# Interface edits in a minibinder against an AraC effector-binding domain

## The starting design

The starting design is an 87-residue minibinder that lies against strands and loops of an AraC effector-binding domain-containing protein from Bacillaceae. All structures and binding effects described here come from computation, not experiment.

Target sequence, possibly a single domain of the protein: MQGQIVYKEGFSVVGVAQKRSKLNKRDEDIVKALWEQMEQNYSTIPHRKHDHIMTGICLPPFENDYFYITGVEVNDPTTIPKGMNVHTFPAYTYIQYEHKGTFESLHKTYEMIQKNWLSKSGHQAIPGPTLEIVDTSTHFNVDNDIVIKIHIPIKIGQ

Starting binder sequence: SSLRERLADSIAFYINMLKGNPTEAQLKMTMTFLESIDSNDDEDVVIAEAAEEANEELEEVEETEDIEKQKEMLLRILQKLLEKLSQ

This is the structural model for those sequences.
Amino acid sequence: MQGQIVYKEGFSVVGVAQKRSKLNKRDEDIVKALWEQMEQNYSTIPHRKHDHIMTGICLPPFENDYFYITGVEVNDPTTIPKGMNVHTFPAYTYIQYEHKGTFESLHKTYEMIQKNWLSKSGHQAIPGPTLEIVDTSTHFNVDNDIVIKIHIPIKIGQ
Amino acid sequence: SSLRERLADSIAFYINMLKGNPTEAQLKMTMTFLESIDSNDDEDVVIAEAAEEANEELEEVEETEDIEKQKEMLLRILQKLLEKLSQ
């Protein structure tokens, strides 16, 4: 798959962070629960930049452990629901790939990105947040096929 | 990539995050990240020694109430760790 280059300015996300582990056999269930809870609760977040966009963020791991954030972008992060936090990120250039499938199949798309599509793109992955952007306007259900716009932070290879 | 290279990449990310406008939650995430390094020292003495030093310094960070001071202290710890991993 040929990725699309996307520049994204600095942004704020209101949501929930969870420590995840690739070694946890329940990890996929944890991810689906996080997305399901956010879909149920995101309307309580004031000043959302878009009413139908949810964002997952993978922070760089140490070994098999990593922080994962589910939330929504906001224009003004000064008032947030109890139990949620604000996370801010600087501007990055990303290469965007599309996943069409279940949450369970997402790991196969990442394998294809890492082993094939990104390595052949001529761009270098850099340390930064990986974004998983979902448009919920078309009936979001964690147990069905979904479209995820995966954003890998890169340095342009010129 | 090696364990040191992957750790260095994660440290570089946290440094960049803290140089922006980090939130209090992101400072706590940074402290949790630093604490997690100590538990994974089975094969690399340099990582284990660097992690032990970082955890000793984290006690002072946790006692600091000034958010900007916490950020500066965490940046210093991260930068020292990154320097050690490059040797």

The binder's first helix meets two target loops, one spanning Leu59 to Glu63 and the other carrying Pro127 and Gly128. Its second helix covers target Phe67 and His87 and extends to Phe62. Binder Asn21 and Thr23, in the connecting loop, join Gln26 in hydrogen bonding to the target strand that holds Val86 and Thr88.

Each round edits the baseline, meaning the best design so far.

## The target-facing sides of helices 1 and 2

Round 1 changes binder Ser10 to Trp in helix 1 and scores far below the baseline. The serine hydrogen bonds to the backbone of target Pro61, whereas the variant has no reliably predicted placement. The bulky indole probably cannot fit so close to this loop.

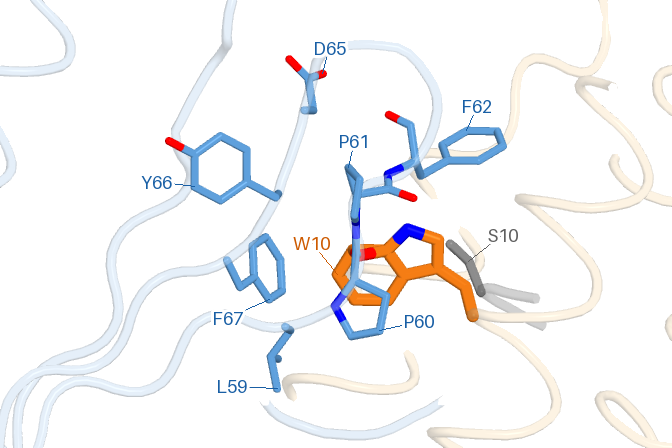
Ser10 to Trp near target Pro60, Pro61 and Phe62, with the old side chain gray, the new one orange and target residues blue. Only one of the repeated predictions is pictured each time, with dashes for its possible hydrogen bonds; a bond that most other predictions lack is treated as absent in the text.

Round 2 combines Asp9 to Glu in helix 1 with Met29 to Asn in helix 2, and is predicted to be very harmful. In the baseline, Asp9 rests against target Pro127, and Met29 against target Leu59 and Phe67. No dependable pose emerges for the variant. A short, polar amide plausibly suits that hydrophobic patch poorly, though the two edits are not separated here.

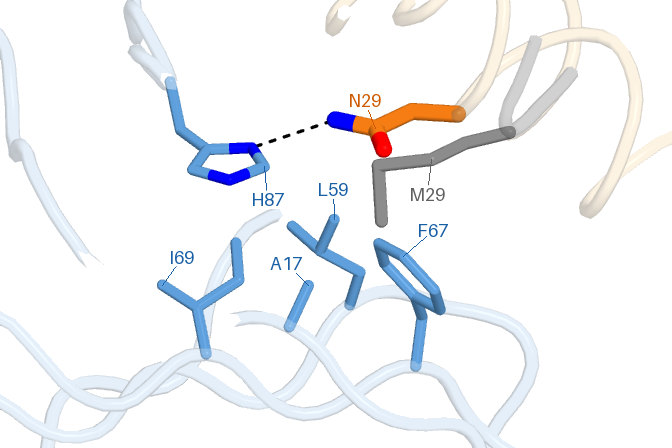
Met29 to Asn among target Leu59, Phe67, Ile69 and His87.

In round 3, Asp9 to Asn and Gln26 to Lys together are expected to hurt. Gln26, in helix 2, lies against target His87 and hydrogen bonds to the backbone and side chain of Thr88, while lysine finds no lasting partner. The binder shifts: position 9 moves from target Pro127 to Gln18, and contacts with target Glu63 and Val86 disappear. Lysine cannot both donate and accept hydrogen bonds as glutamine does, which may contribute, but either edit could be responsible.

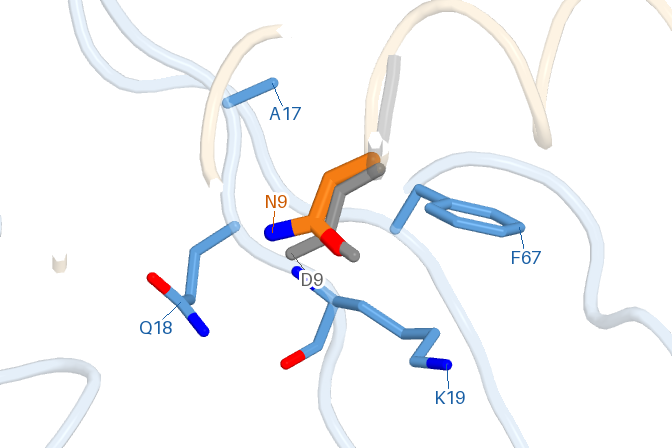
Asp9 to Asn near target Gln18 and Lys19, with the old binder overlaid on the new pose.

Round 4 changes Ser10 to Ile and scores above the baseline. Position 10 trades its hydrogen bond to target Pro61 for nonpolar contact with Phe62, while binder Leu3 loses touch with target Phe62 and Glu63. Taken with the tryptophan result, this suggests room for a hydrophobic side chain of moderate size. The edit is carried forward.

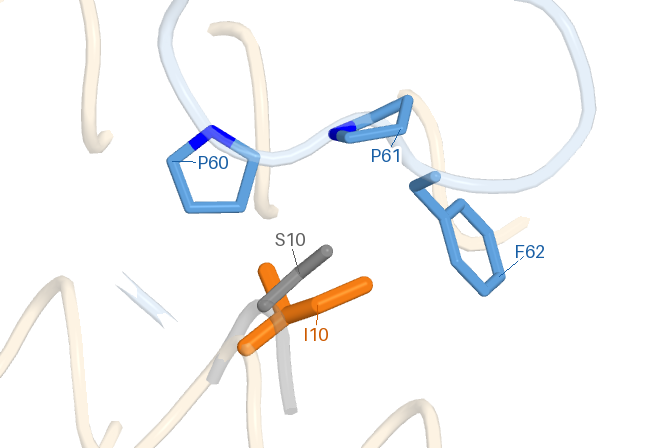
Ser10 to Ile beside target Pro60, Pro61 and Phe62.

## Helix 2 and the loop that follows

With Met29 to Ala and Ile37 to Gln, the round 5 variant is predicted to bind far more weakly. In the current baseline, Met29 reaches target Leu59, Phe67, Ile69 and His87, and Ile37 touches target Phe62. The variant cannot be placed with confidence. Both edits strip hydrophobic surface from helix 2, a likely cause, although their separate shares are unknown.

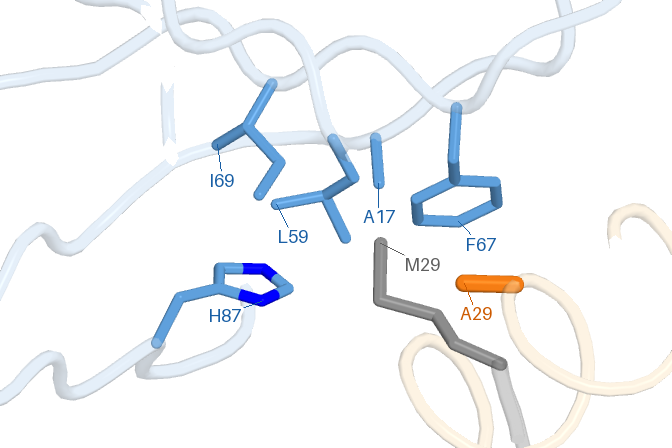
Met29 to Ala facing target Leu59, Phe67, Ile69 and His87.

Round 6 pairs Ser39 to Glu, at the end of helix 2, with Asp41 to Lys in the following loop, and is predicted to be helpful. Neither position holds a persistent contact with the target before or after, so the contacts do not explain the gain. Both edits enter the baseline.

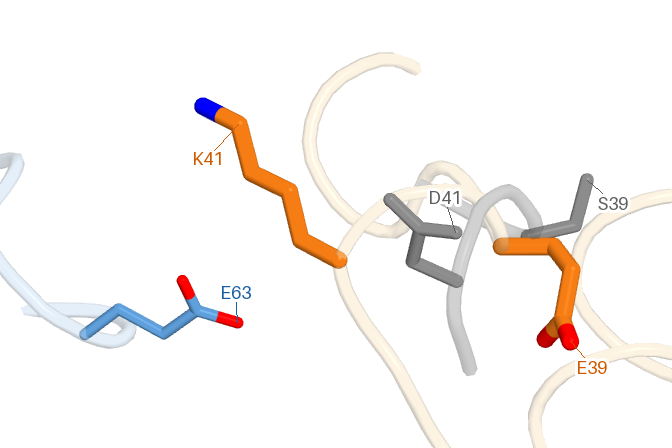
Ser39 to Glu and Asp41 to Lys with target Glu63, the old binder overlaid on the new pose.

## The binder's hydrophobic face

Round 7, Phe13 to Leu in helix 1, scores far below the baseline. Leucine touches the same target residues as phenylalanine: Leu59, Pro60, Pro127 and Gly128. Elsewhere, binder Asn21 and Gln26 each lose a hydrogen bond to target Thr88 and Met29 leaves target His87, although Leu3 regains target Phe62. The broad ring may fill the space between the target loops in a way that seats the rest of the binder.

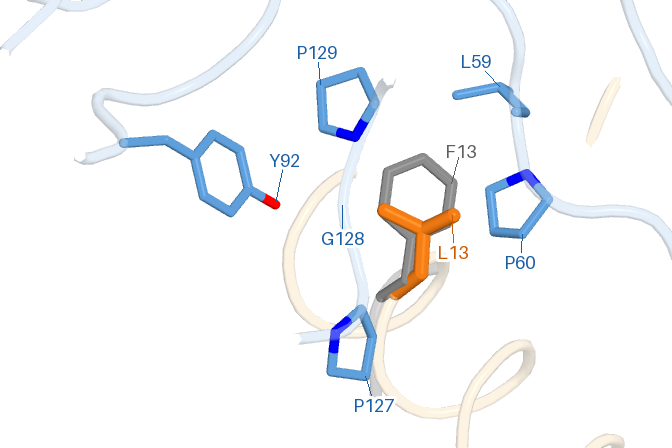
Phe13 to Leu amid target Leu59, Pro60, Pro127 and Gly128.

Round 8 joins Phe13 to Glu with Met29 to Gly and is expected to hurt badly. The ring between the target loops gives way to a charge, and the side chain covering target Phe67, Ile69 and His87 is removed. The prediction settles on no clear pose. Either loss might suffice, and glycine may also destabilize helix 2.

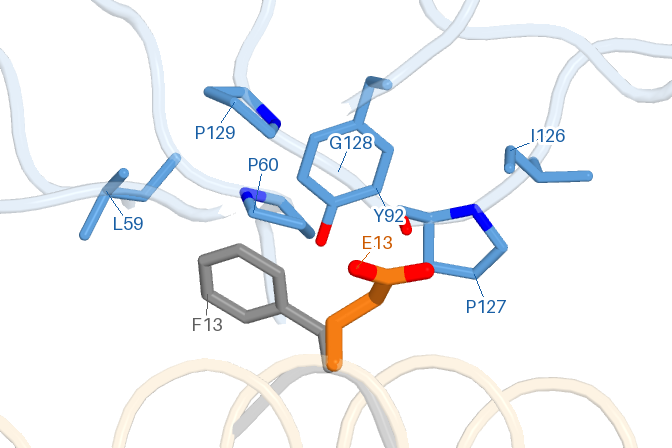
Phe13 to Glu near target Leu59, Pro60 and Pro127, with the variant overlaid on the earlier pose.

Changing Phe33 to Leu in helix 2, round 9 is predicted to be harmful. Both side chains meet target Phe62, and binder Ile37 regains contact with that ring, but Asn21 and Gln26 again lose hydrogen bonds to target Thr88. The smaller side chain may alter how the helix sits, with effects that reach the target strand.

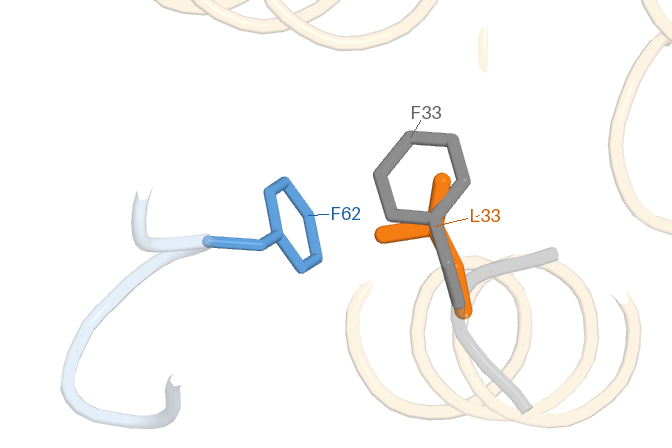
Phe33 to Leu beside target Phe62.

Round 10 changes Phe13 to Lys, and the variant is predicted to bind much more weakly. With a flexible, charged chain replacing the ring at target Leu59, Pro60, Pro127 and Gly128, no reliable complex is obtained. This largely nonpolar site probably offers little to offset the cost of burying a charge.

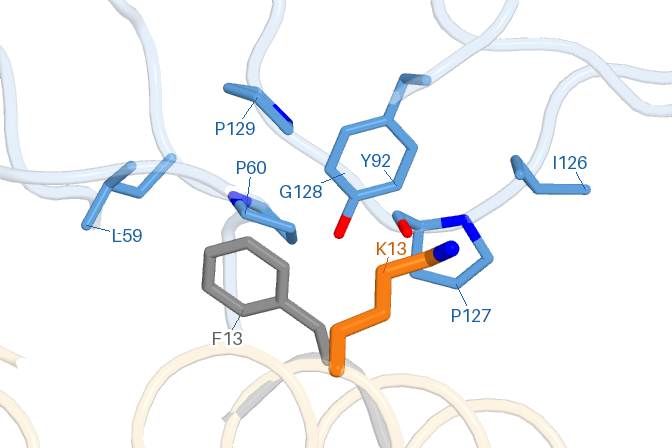
Phe13 to Lys near target Leu59, Pro60 and Pro127, with the variant overlaid on the earlier pose.

## The rim of the interface and the binder's loops

In round 11, Asn16 to Lys in helix 1 and Ser36 to Met in helix 2 together score above the baseline. Asn16 hydrogen bonds to target Tyr92, whereas lysine lies along Pro90 and Tyr92. Ser36 only grazes target Phe62, whereas methionine reaches Lys19, Asp65 and Phe67. Binder Ile10, Met29 and Ile37 also pick up target Pro60, Leu59 and Phe62 respectively, while binder Phe33 loses Phe62. The longer side chains appear to cover more of the target, though neither can be credited alone. Both are kept.

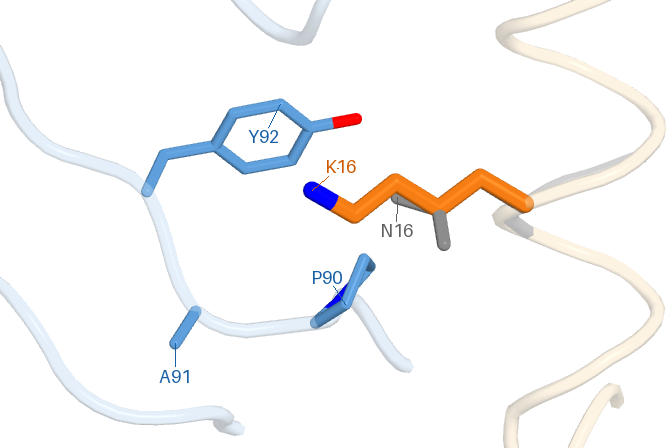
Asn16 to Lys beside target Pro90, Ala91 and Tyr92.

Round 12 makes Asp9 to Glu and Thr23 to Ser, a pair predicted to be harmless but of no clear benefit. Glutamate still leans on target Pro127. In the connecting loop, serine preserves the contact with target Val86 and the hydrogen bond to its backbone, suggesting that threonine's methyl group is dispensable. The baseline is unchanged.

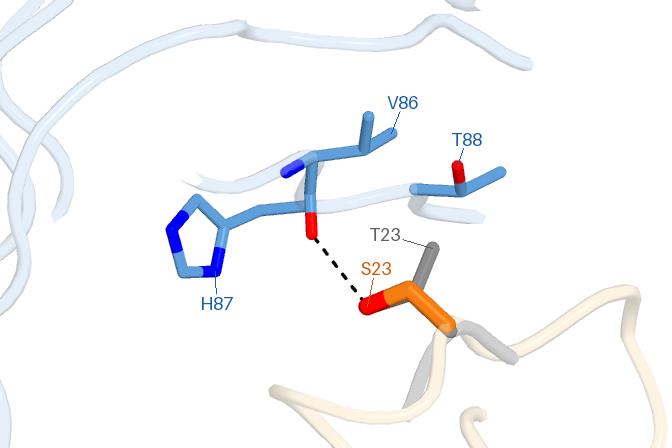
Thr23 to Ser alongside target Val86, His87 and Thr88.

Asp9 to Asn and Met17 to Arg, both in helix 1, leave round 13 scoring far below the baseline. Met17 has only a glancing contact with target Thr88. The variant adopts a different pose, in which arginine meets target Pro127 and position 9 loses its hold there. The pair removes a negative charge and adds a positive one, which may favor the rearrangement. Asn9 also accompanies the shift in round 3, but is not isolated in either case.

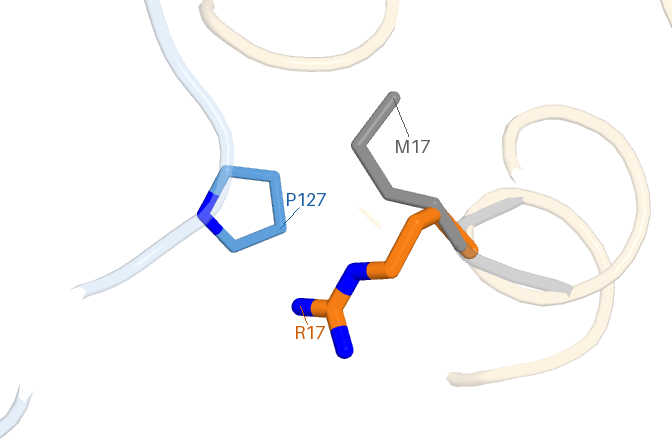
Met17 to Arg near target Pro127, with the old binder overlaid on the new pose.

Round 14 combines Met17 to Leu with Pro22 to Leu in the connecting loop and is expected to hurt. Both original residues just brush target Thr88. Leu17 meets target Phe89, while Leu22 has no stable partner. Binder Asn21 gains contact with target Thr88, but Gln26 loses target His87. Removing proline may loosen the loop, although the edit at position 17 could also be the cause.

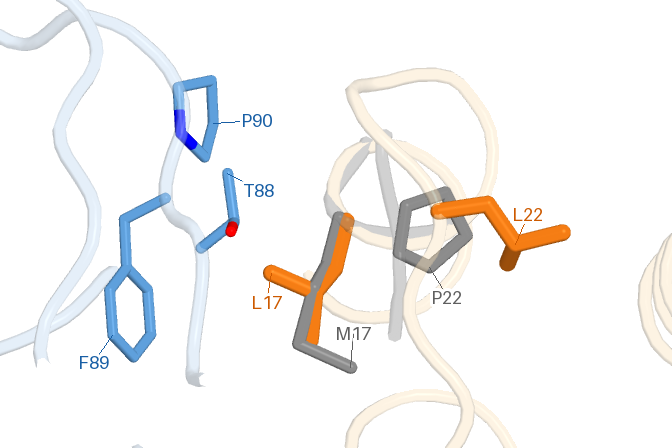
Met17 to Leu and Pro22 to Leu near target Thr88, Phe89 and Pro90.

Round 15 changes Asp42 to Ser, in the loop after helix 2, and scores about level with the baseline. Neither side chain engages the target consistently, which fits the lack of effect. The edit is not kept.

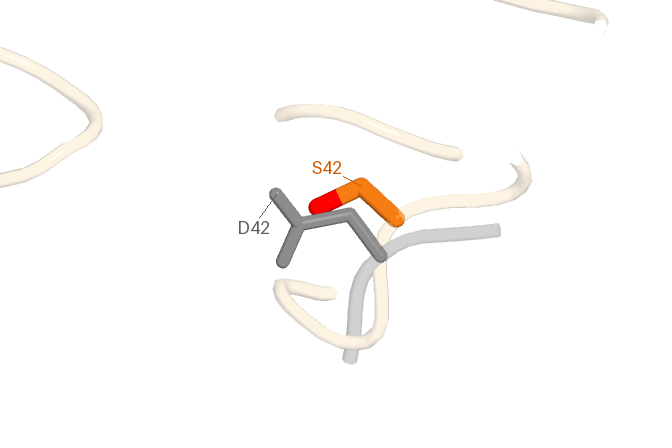
Asp42 to Ser, with no target residue close enough to be drawn.

## The resulting interface

The best design is that of round 11. It carries Ser10 to Ile, Asn16 to Lys, Ser36 to Met, Ser39 to Glu and Asp41 to Lys, scores far above the starting design, and has a confidently predicted interface.

Final binder sequence: SSLRERLADIIAFYIKMLKGNPTEAQLKMTMTFLEMIDENKDEDVVIAEAAEEANEELEEVEETEDIEKQKEMLLRILQKLLEKLSQ

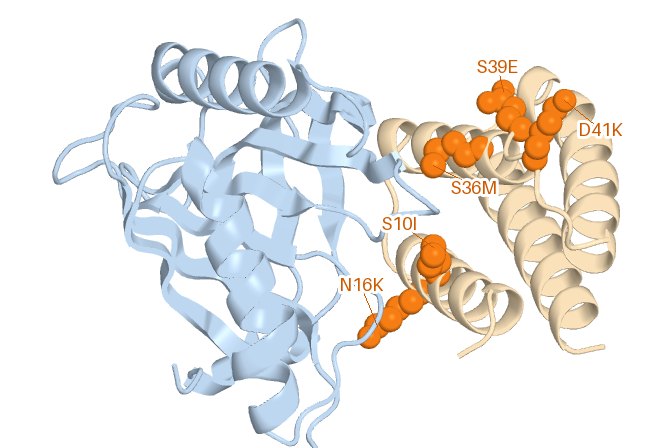
The whole final complex, with the target pale blue, the binder pale orange and side chains that differ from the start as orange spheres.

The predictions favor a binder with a closely fitted hydrophobic face. On helix 1, that means the aromatic Phe13 between the target's Pro60 and Pro127 loops, and a medium-sized nonpolar residue at position 10 beside target Phe62. On helix 2, they favor Phe33 over leucine and, judging from paired edits, a long nonpolar Met29 over target Leu59, Phe67 and Ile69. Binder Lys16 and Met36 are favored together at the rim, as are Glu39 and Lys41 for reasons the contacts leave open.

They also favor polar groups along the target strand: binder Asn21 and Gln26 hydrogen bonding to target Thr88, and a small hydroxyl residue at position 23 beside target Val86. They disfavor tryptophan at position 10, leucine or a charge at 13, and the tested pairs that shorten Met29 or replace Met17, Pro22 or Gln26.